# Editing an antibody Fv against a MarR family regulator

The target is a MarR family transcriptional regulator from Alphaproteobacteria: MVEDVVRSLGYATLGSRLKRIGEKLQAQTQELTEVLAGTDLPTPHNPVLAALDLHGPLSIGDLTRALGQSQPGVTRMVNRMKSDGLVEARPDEKDGRVSRISLTDAGTRLVAHLQSTLWPAAFIAVQDACAALEGPLLDQLAQLEDALADKPLSRRKPDEPLPPWNTLSRAPEKER

The starting antibody Fv, numbered sequentially along each chain, is: VH: EVQLVESGGGLVQPGGSLRLSCAASEFTVSKYIMSWVRQAPGKGLEWVSVIFVLGITNYADSVKGRFTISRDSSKNTLYLQMNSLRAEDTAVYYCARIKTPKRREYWGQGTLVTVSS VL: DIQMTQPPSPLFASVGDRVTITCRASQSVSKYLAWYQQKPGKAPKLLIYKASNLESGVPSRFSGSGSETEFTLTISSLQPDDFATYYCQQNSYGTYTFGQGTKVEIK

A model of the two together, with the target as the first chain:
């Protein structure tokens, strides 16, 4: 039987662990979308719709900042949503070189539908899944995000010499 | 097998009220999106109402304010309460379990409502 | 409500013909368009969902295309069992509006 190394290697695989948790939450939210809203909107498109509903028209740069995602990734999602008729782009009134993305009438109708069927239910379901966790998960995630932005891993140098790998991967947490 | 059986149709005078029932078997009504669709004799299909899993409802403009969709989980039954009936409400009324990406659509055989003096 | 328009009925055709039925929405419905077949005295049968996906058990001679406001149902080679009335339906935004129907009749 093969051990789950993503769990067992601790901080060395934390990035992989968070990624697979995120993928599982996305897949389970996709299932809720089908069952509760009766539609197949890709789960990653929900934050784009929410941002446009909350803030009105936004540039690609604004969306990139609001979502914390790469500009090429946001551009691909917006282009797909344009081809689906959910959003549209218009030149900014003050700077014609900037496109502003807004909801179409169809996009506005979809947001209203999701607000009544999916978004509250997904919020409650995820909150329930987290109920047994100790401590303020959302605050702790925000602190980790801030820590990585403030000081990247490349600037978090260990003391020398490096601890042996076997020591780190098998160390008891409570020896101190 | 999945079945939907409508009942409660009949003859009613204009201005009257009627409640249609749709009994479901082999699935739980409250866990699916459910709908009423009607068809006047010799005419096309007309969507009437829908109820979503969490209880949100929508209605066609032609029946809004007069008709109410509901369900009773203990009886596994969908209802359509029809008030202020008019001659143009004369139709066969179908109940349906709505298609979603991973769920099949099922229809009942319909129940006739005739609104006439 | 979103209006769904199908061309005037009936559409006359012979066995073996390629039959095309169009449907226009008054507003964009993205790709959320279904096609139904109905025969006299029977409940409607779902053929196509999400504009182009064939429902399980439906013969491959049926296909759908289109998005936004313009949609097409195609029967590649009409069979005797295909003489029926066909409806489009938008079904994506909490309402489920049907077109008027197009009856395919023997020429």
């Amino acid at each position: 039987m093969v051990e789950d190394v993503v769990r067992s290697l601790g901080y060395a695989t934390l990035g992989s662990r968070l990624k697979r948790i995120g993928e599982k939450l996305q897949a389970q939210t996709q299932e809720l979308t089908e069952v509760l809203a009766g539609t197949d909107l890709p789960t990653p498109h929900n934050p784009v719709l929410a941002a446009l509903d909350l803030h009105g028209p936004l540039s690609i740069g604004d969306l990139t900042r609001a979502l914390g995602q790469s500009q090429p990734g946001v551009t691909r999602m917006v282009n797909r949503m344009k081809s689906d008729g959910l959003v549209e782009a218009r030149p900014d009134e003050k700077d014609g070189r900037v496109s502003r993305i807004s909801l179409t009438d169809a996009g506005t109708r979809l947001v209203a539908h999701l607000q009544s069927t999916l978004w509250p239910a997904a919020f409650i379901a995820v909150q329930d899944a987290c109920a047994a966790l100790e401590g303020p998960l959302l605050d702790q995630l925000a602190q980790l995000e801030d820590a990585l932005a403030d000081k990247p891993l490349s600037r978090r140098k260990p003391d020398e010499p490096l601890p042996p790998w076997n020591t780190l991967s098998r160390a008891p947490e409570k020896e101190r | 097998e999945v079945q939907l059986v409508e009942s409660g149709g009949g003859l009613v005078q204009p201005g009257g009220s009627l409640r249609l029932s749709c009994a479901a078997s082999e699935f739980t009504v409250s866990k699916y999106i459910m709908s009423w669709v009607r068809q006047a004799p010799g005419k096309g299909l007309e969507w009437v109402s829908v109820i979503f899993v969490l209880g949100i409802t929508n209605y066609a403009d032609s029946v809004k304010g007069r008709f109410t969709i509901s369900r009773d989980s203990s009886k596994n039954t969908l209802y359509l309460q029809m008030n202020s009936l008019r001659a143009e409400d004369t139709a066969v009324y179908y109940c349906a379990r709505i298609k979603t990406p991973k769920r099949r659509e099922y229809w009942g055989q319909g129940t006739l409502v005739t609104v006439s003096s | 409500d979103i209006q769904m328009t199908q061309p005037p009925s009936p559409l006359f055709a012979s066995v073996g013909d390629r039959v095309t039925i169009t449907c226009r929405a008054s507003q964009s419905v993205s790709k959320y368009l279904a096609w139904y077949q109905q025969k006299p005295g029977k409940a409607p049968k779902l053929l196509i969902y999400k504009a182009s996906n064939l429902e399980s058990g439906v013969p491959s001679r049926f296909s759908g295309s289109g998005s936004e406001t313009e949609f097409t149902l195609t029967i590649s080679s009409l069979q005797p069992d295909d003489f029926a009335t066909y409806y489009c339906q938008q079904n994506s935004y909490g309402t489920y509006t049907f077109g008027q129907g197009t009856k395919v009749e023997i020429k």

All structures and binding effects here are predictions from modelled interfaces, not measurements.

## CDR-L1 at target Arg109

The light-chain S28G mutant should, by prediction, bind the target more avidly than the starting design. Ser28 hydrogen-bonds to target Arg109 through its backbone, and glycine keeps that bond. The contacts don't explain the gain, though glycine may let the loop settle more easily. This mutant becomes the working design.

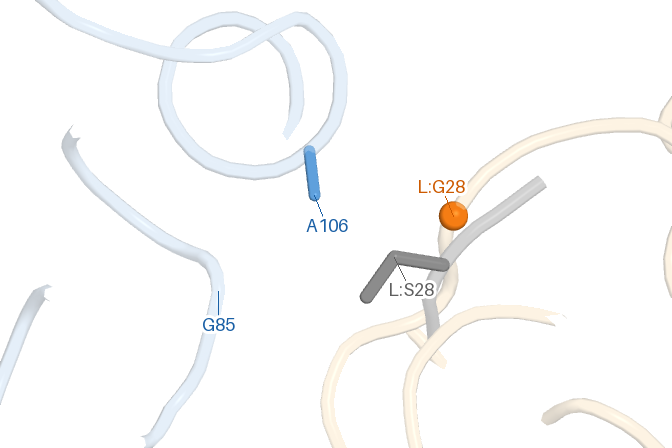
Light-chain S28G near target Gly85 and Ala106, with the old side chain gray, the new one orange and target residues blue. Each close-up shows one of several predicted models, with close polar atoms joined by dashes; the text counts only contacts that most of the models share.

## CDR-H2 and CDR-H3 against the target's helices

If heavy-chain F52L is engineered into the working design, the target is expected to find it a far looser partner. Phe52 rests against target His113 and Thr117, a helical turn apart. With leucine the complex has no reliable predicted arrangement, suggesting that the flat ring matters. Phe52 stays.

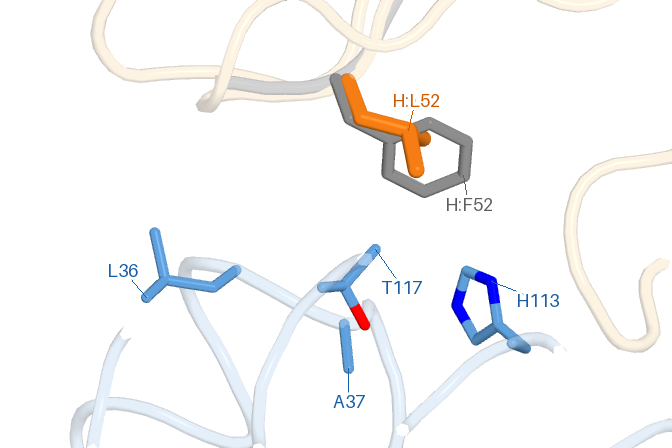
Heavy-chain F52L with target Leu36, Ala37, His113 and Thr117.

Heavy-chain T100S yields a much looser predicted binder. Thr100 both touches and hydrogen-bonds to target Glu34. Serine keeps the hydroxyl and drops a methyl group, but its modelled placement is too uncertain to show what is lost. The edit is discarded.

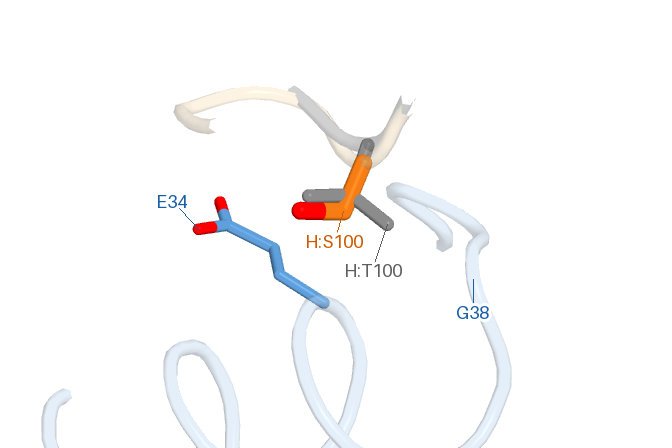
Heavy-chain T100S beside target Glu34 and Gly38.

For heavy-chain F52W, the computed verdict is a severely impaired binder. Phenylalanine's fit against target His113 and Thr117 gives way to an unresolved interface. Aromatic character alone seems insufficient, and tryptophan may simply be too large. The working design is unchanged.

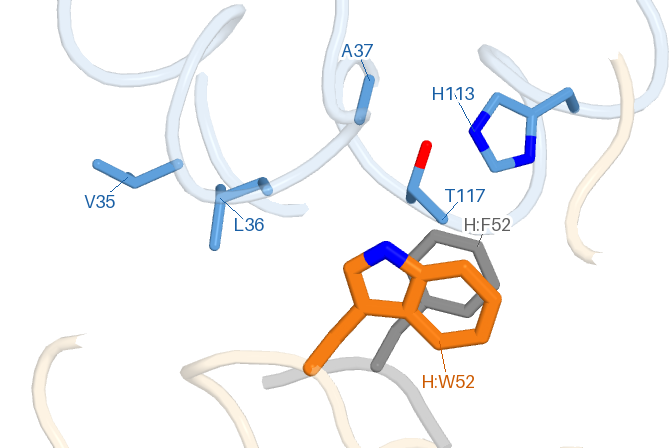
Heavy-chain F52W among target Val35, Leu36, Ala37, His113 and Thr117.

With heavy-chain F52S, the binder is a far weaker predicted hit than the working design. No dependable binding geometry emerges, and a small polar serine probably cannot cover target His113 and Thr117 as the ring does. Phe52 is kept.

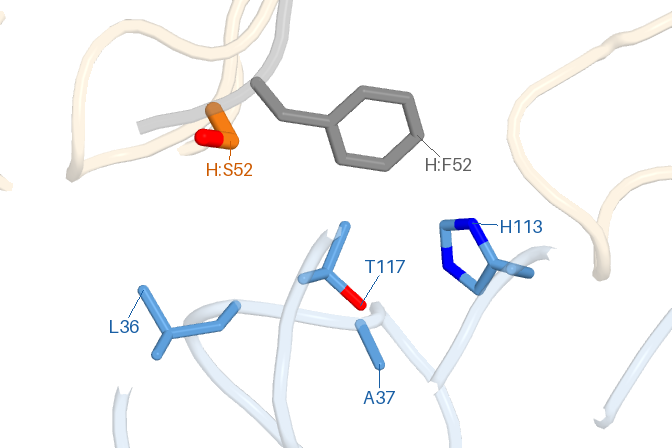
Heavy-chain F52S with target Leu36, Ala37, His113 and Thr117.

## The light-chain loops around target Ala106 and Arg109

The light-chain Y93V mutant is expected to bind far less avidly than the working design. Tyr93, in CDR-L3, lies on a helical patch formed by target Ala106, Arg109 and Leu110. The mutant cannot be placed with confidence, perhaps because short, branched valine cannot span that surface. It is dropped.

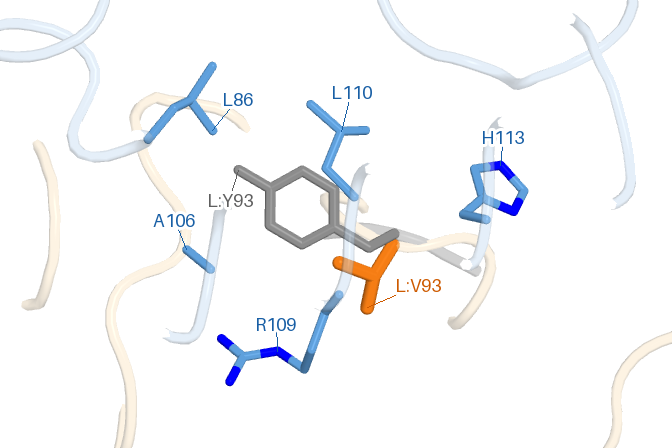
Light-chain Y93V facing target Leu86, Ala106, Arg109, Leu110 and His113.

If light-chain G28I is introduced, the target should find the modelled antibody a much looser partner. Gly28 offers target Arg109 a backbone hydrogen bond, whereas isoleucine leaves no trustworthy contacts to inspect. Branching so near the backbone may restrict the loop's shape. Gly28 stays.

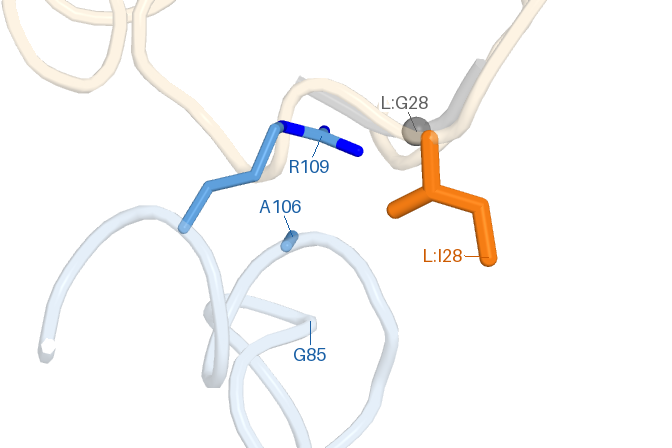
Light-chain G28I near target Gly85, Ala106 and Arg109.

Light-chain G28W yields a far looser binder in the prediction. The interface becomes uncertain, and with it the backbone bond to target Arg109. Taken with serine and isoleucine, tryptophan suggests that this position favors minimal bulk. Glycine is retained.

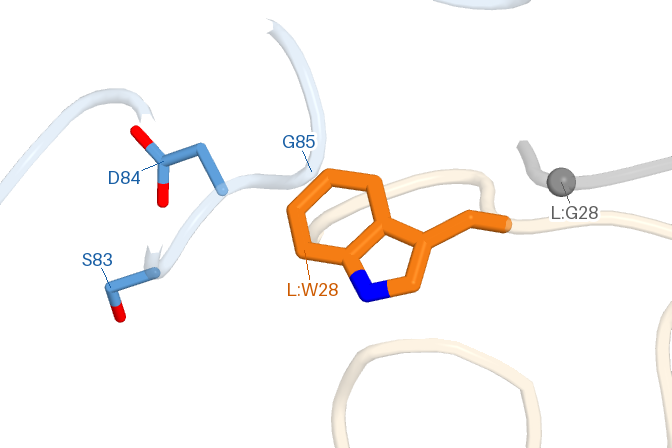
Light-chain G28W near target Ser83, Asp84 and Gly85.

For light-chain Y93F, the predicted verdict is an improved binder. Phenylalanine meets target Ala106, Arg109 and Leu110 just as tyrosine does. Only the hydroxyl is gone, and it plausibly suits poorly a patch made of alanine, leucine and arginine's hydrocarbon stem. Y93F joins S28G in the working design.

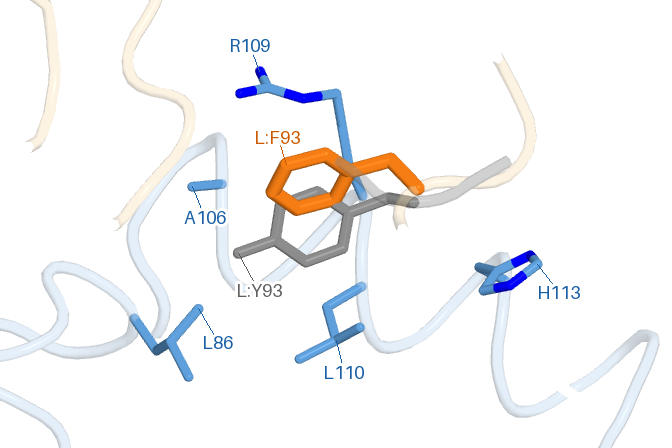
Light-chain Y93F facing target Leu86, Ala106, Arg109, Leu110 and His113.

With light-chain F93W, the binder is a weaker computed hit than the working design. Tryptophan keeps phenylalanine's partners and also reaches target Leu86 and His113, while heavy-chain Pro101 picks up target Thr39. These added contacts don't explain the decline, though the larger ring may fit awkwardly. Phe93 stays.

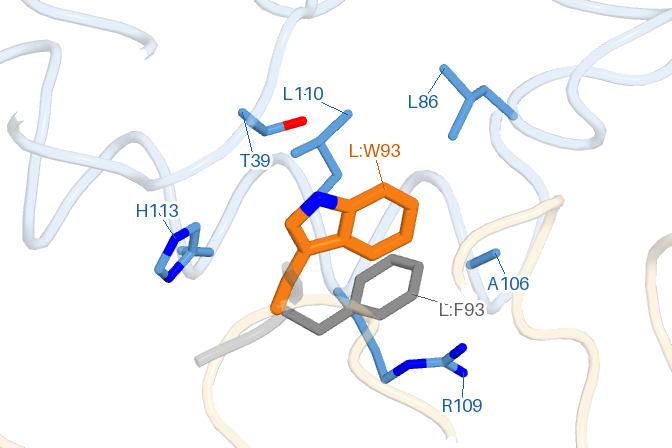
Light-chain F93W with target Thr39, Leu86, Ala106, Arg109, Leu110 and His113.

## The target's Asp84 region and the heavy-chain contacts

The light-chain S30K mutant is predicted to bind much less avidly than the working design. Ser30, in CDR-L1, hydrogen-bonds to the backbone of target Asp84. Lysine might look attractive near an aspartate, but it gives no credible bound arrangement and is probably too long to replace that close bond. It is set aside.

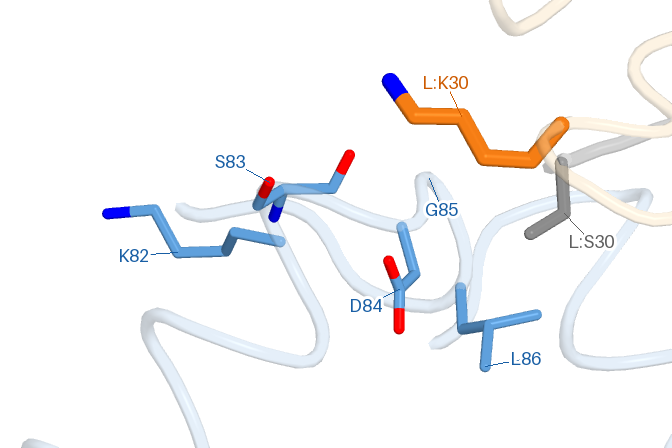
Light-chain S30K laid onto the earlier design's pose, with target Lys82, Ser83, Asp84, Gly85 and Leu86.

If heavy-chain F52L is engineered into the working design, which now carries light-chain Phe93, the target is predicted to find it a looser partner. This time leucine can be placed, but it only grazes target His113 and Thr117, where phenylalanine sits snugly. That supports a need for the ring's broad face, and Phe52 remains.

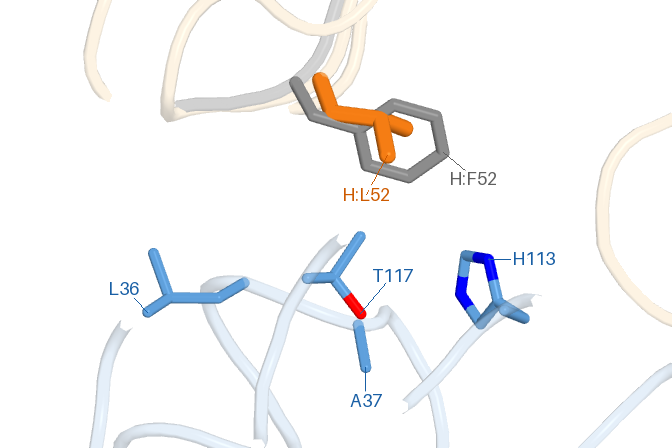
Heavy-chain F52L beside target Leu36, Ala37, His113 and Thr117.

Heavy-chain T100S, applied to this same working design, yields a roughly equivalent predicted binder. Threonine here touches target Glu34 without the earlier hydrogen bond, and serine leans on target Gly38 instead. The contrast with the earlier large loss suggests that an edit's cost can depend on the rest of the design. With nothing gained, Thr100 stays.

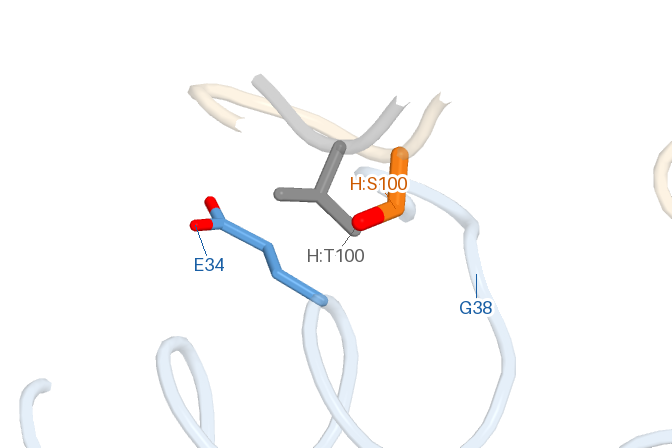
Heavy-chain T100S with target Glu34 and Gly38.

For light-chain S30N, the modelled verdict is a greatly impaired binder. Serine's bond to the backbone of target Asp84 is replaced by an interface too uncertain to read. Asparagine can form hydrogen bonds too, but perhaps not at the distance and angle needed. The edit is not kept.

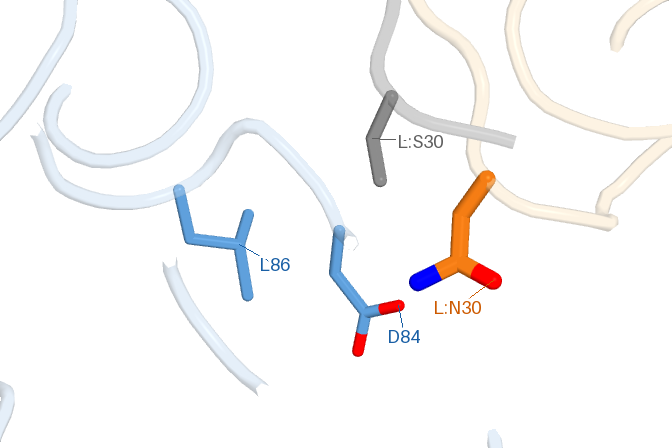
Light-chain S30N beside target Asp84 and Leu86.

With heavy-chain F52M, the binder is a much weaker predicted hit than the working design. Methionine merely brushes target His113 and loses target Thr117. A flexible hydrophobic chain appears to be a poor substitute for a rigid ring, so Phe52 is retained.

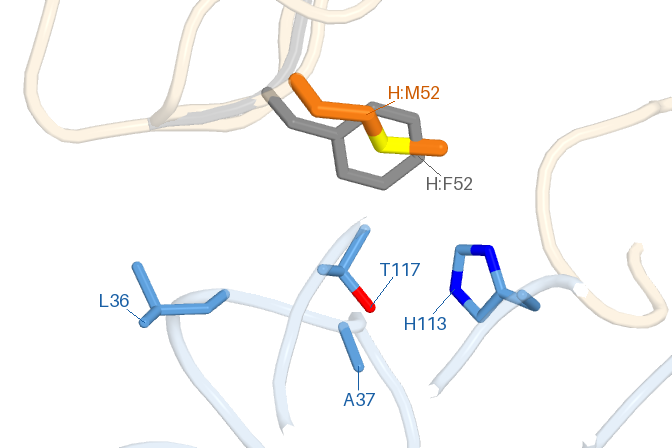
Heavy-chain F52M with target Leu36, Ala37, His113 and Thr117.

The heavy-chain I56V mutant is expected to bind more avidly than the working design. Ile56, in CDR-H2, only skims target Ser116 and Thr117, while the shorter valine nestles against both. In CDR-H3, Pro101 gains contact with target Thr39, and Lys102 forms a salt bridge with target Glu34. Trimming the side chain may let the heavy chain seat more closely. I56V enters the working design.

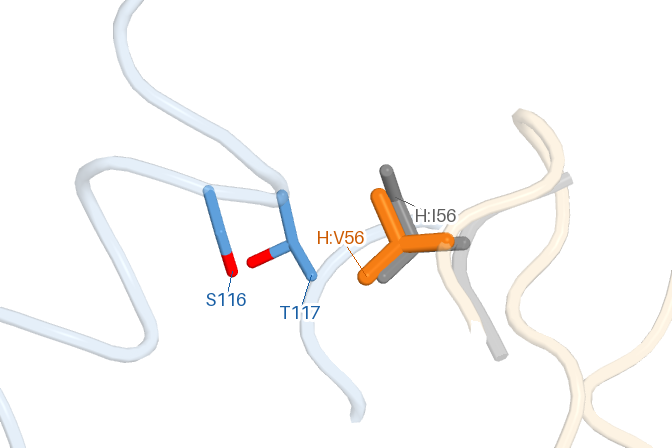
Heavy-chain I56V beside target Ser116 and Thr117.

If light-chain S30L is introduced, the target is expected to find the antibody a looser partner. Leucine trades serine's hydrogen bond to the target's Asp84 backbone for contact with target Gly85, Leu86 and Ala106. Elsewhere, heavy-chain Thr100 gains packing and a hydrogen bond with target Glu34, but heavy-chain Lys102 swaps its salt bridge to that residue for a backbone hydrogen bond, and light-chain Ile2 loses touch with target Arg109. The new contacts apparently fail to repay those losses, and Ser30 stays.

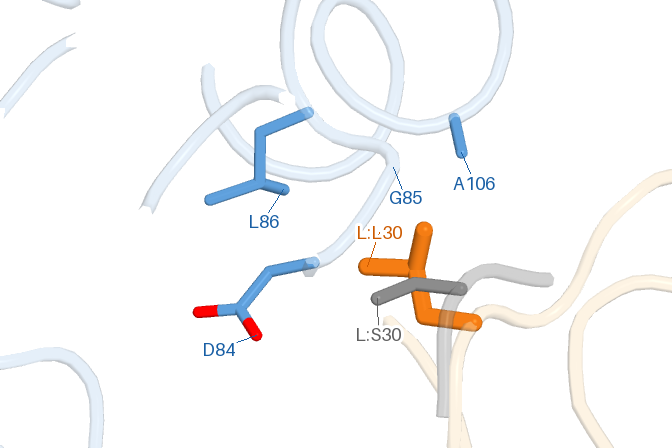
Light-chain S30L with target Asp84, Gly85, Leu86 and Ala106.

## The whole interface

The best design combines light-chain S28G+Y93F with heavy-chain I56V. Its interface is modelled with confidence, and its predicted binding is far better than that of the starting design.

Its sequence is: VH: EVQLVESGGGLVQPGGSLRLSCAASEFTVSKYIMSWVRQAPGKGLEWVSVIFVLGVTNYADSVKGRFTISRDSSKNTLYLQMNSLRAEDTAVYYCARIKTPKRREYWGQGTLVTVSS VL: DIQMTQPPSPLFASVGDRVTITCRASQGVSKYLAWYQQKPGKAPKLLIYKASNLESGVPSRFSGSGSETEFTLTISSLQPDDFATYYCQQNSFGTYTFGQGTKVEIK

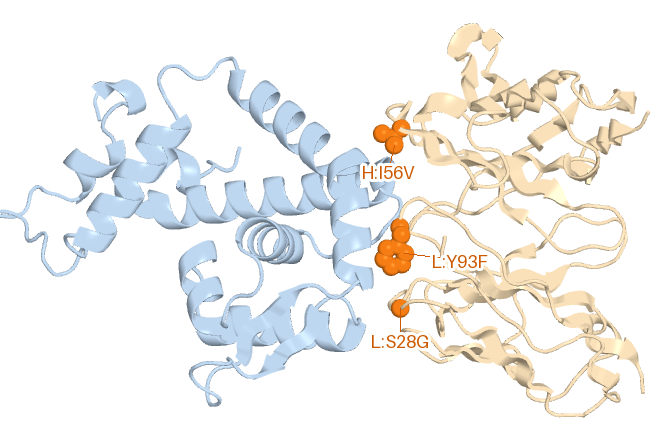
The final complex, with the target pale blue, the binder pale orange and the side chains that differ from the start as orange spheres.

The predictions favor a phenylalanine from each chain against the target's helical surface: heavy-chain Phe52 on target His113 and Thr117, and light-chain Phe93 on target Ala106, Arg109 and Leu110. Every non-aromatic replacement tried at these sites fares worse, as does the larger tryptophan, and light-chain position 93 does better without tyrosine's hydroxyl.

Around those rings, the predictions favor small residues: glycine at light-chain 28, whose backbone engages target Arg109, serine at light-chain 30 for its bond to the target's Asp84 backbone, and valine at heavy-chain 56 against target Ser116 and Thr117. At heavy-chain 100, threonine is the safer choice, since serine matches it in only one of the backgrounds tried.

The final model also pairs heavy-chain Lys102 with target Glu34, light-chain Lys31 with target Asp84, and light-chain Lys50 with target Asp40, although no edit tests these salt bridges directly. Overall, the predictions favor keeping both phenyl rings and avoiding added bulk at light-chain 28, 30 and 93, even when a bigger side chain touches more of the target.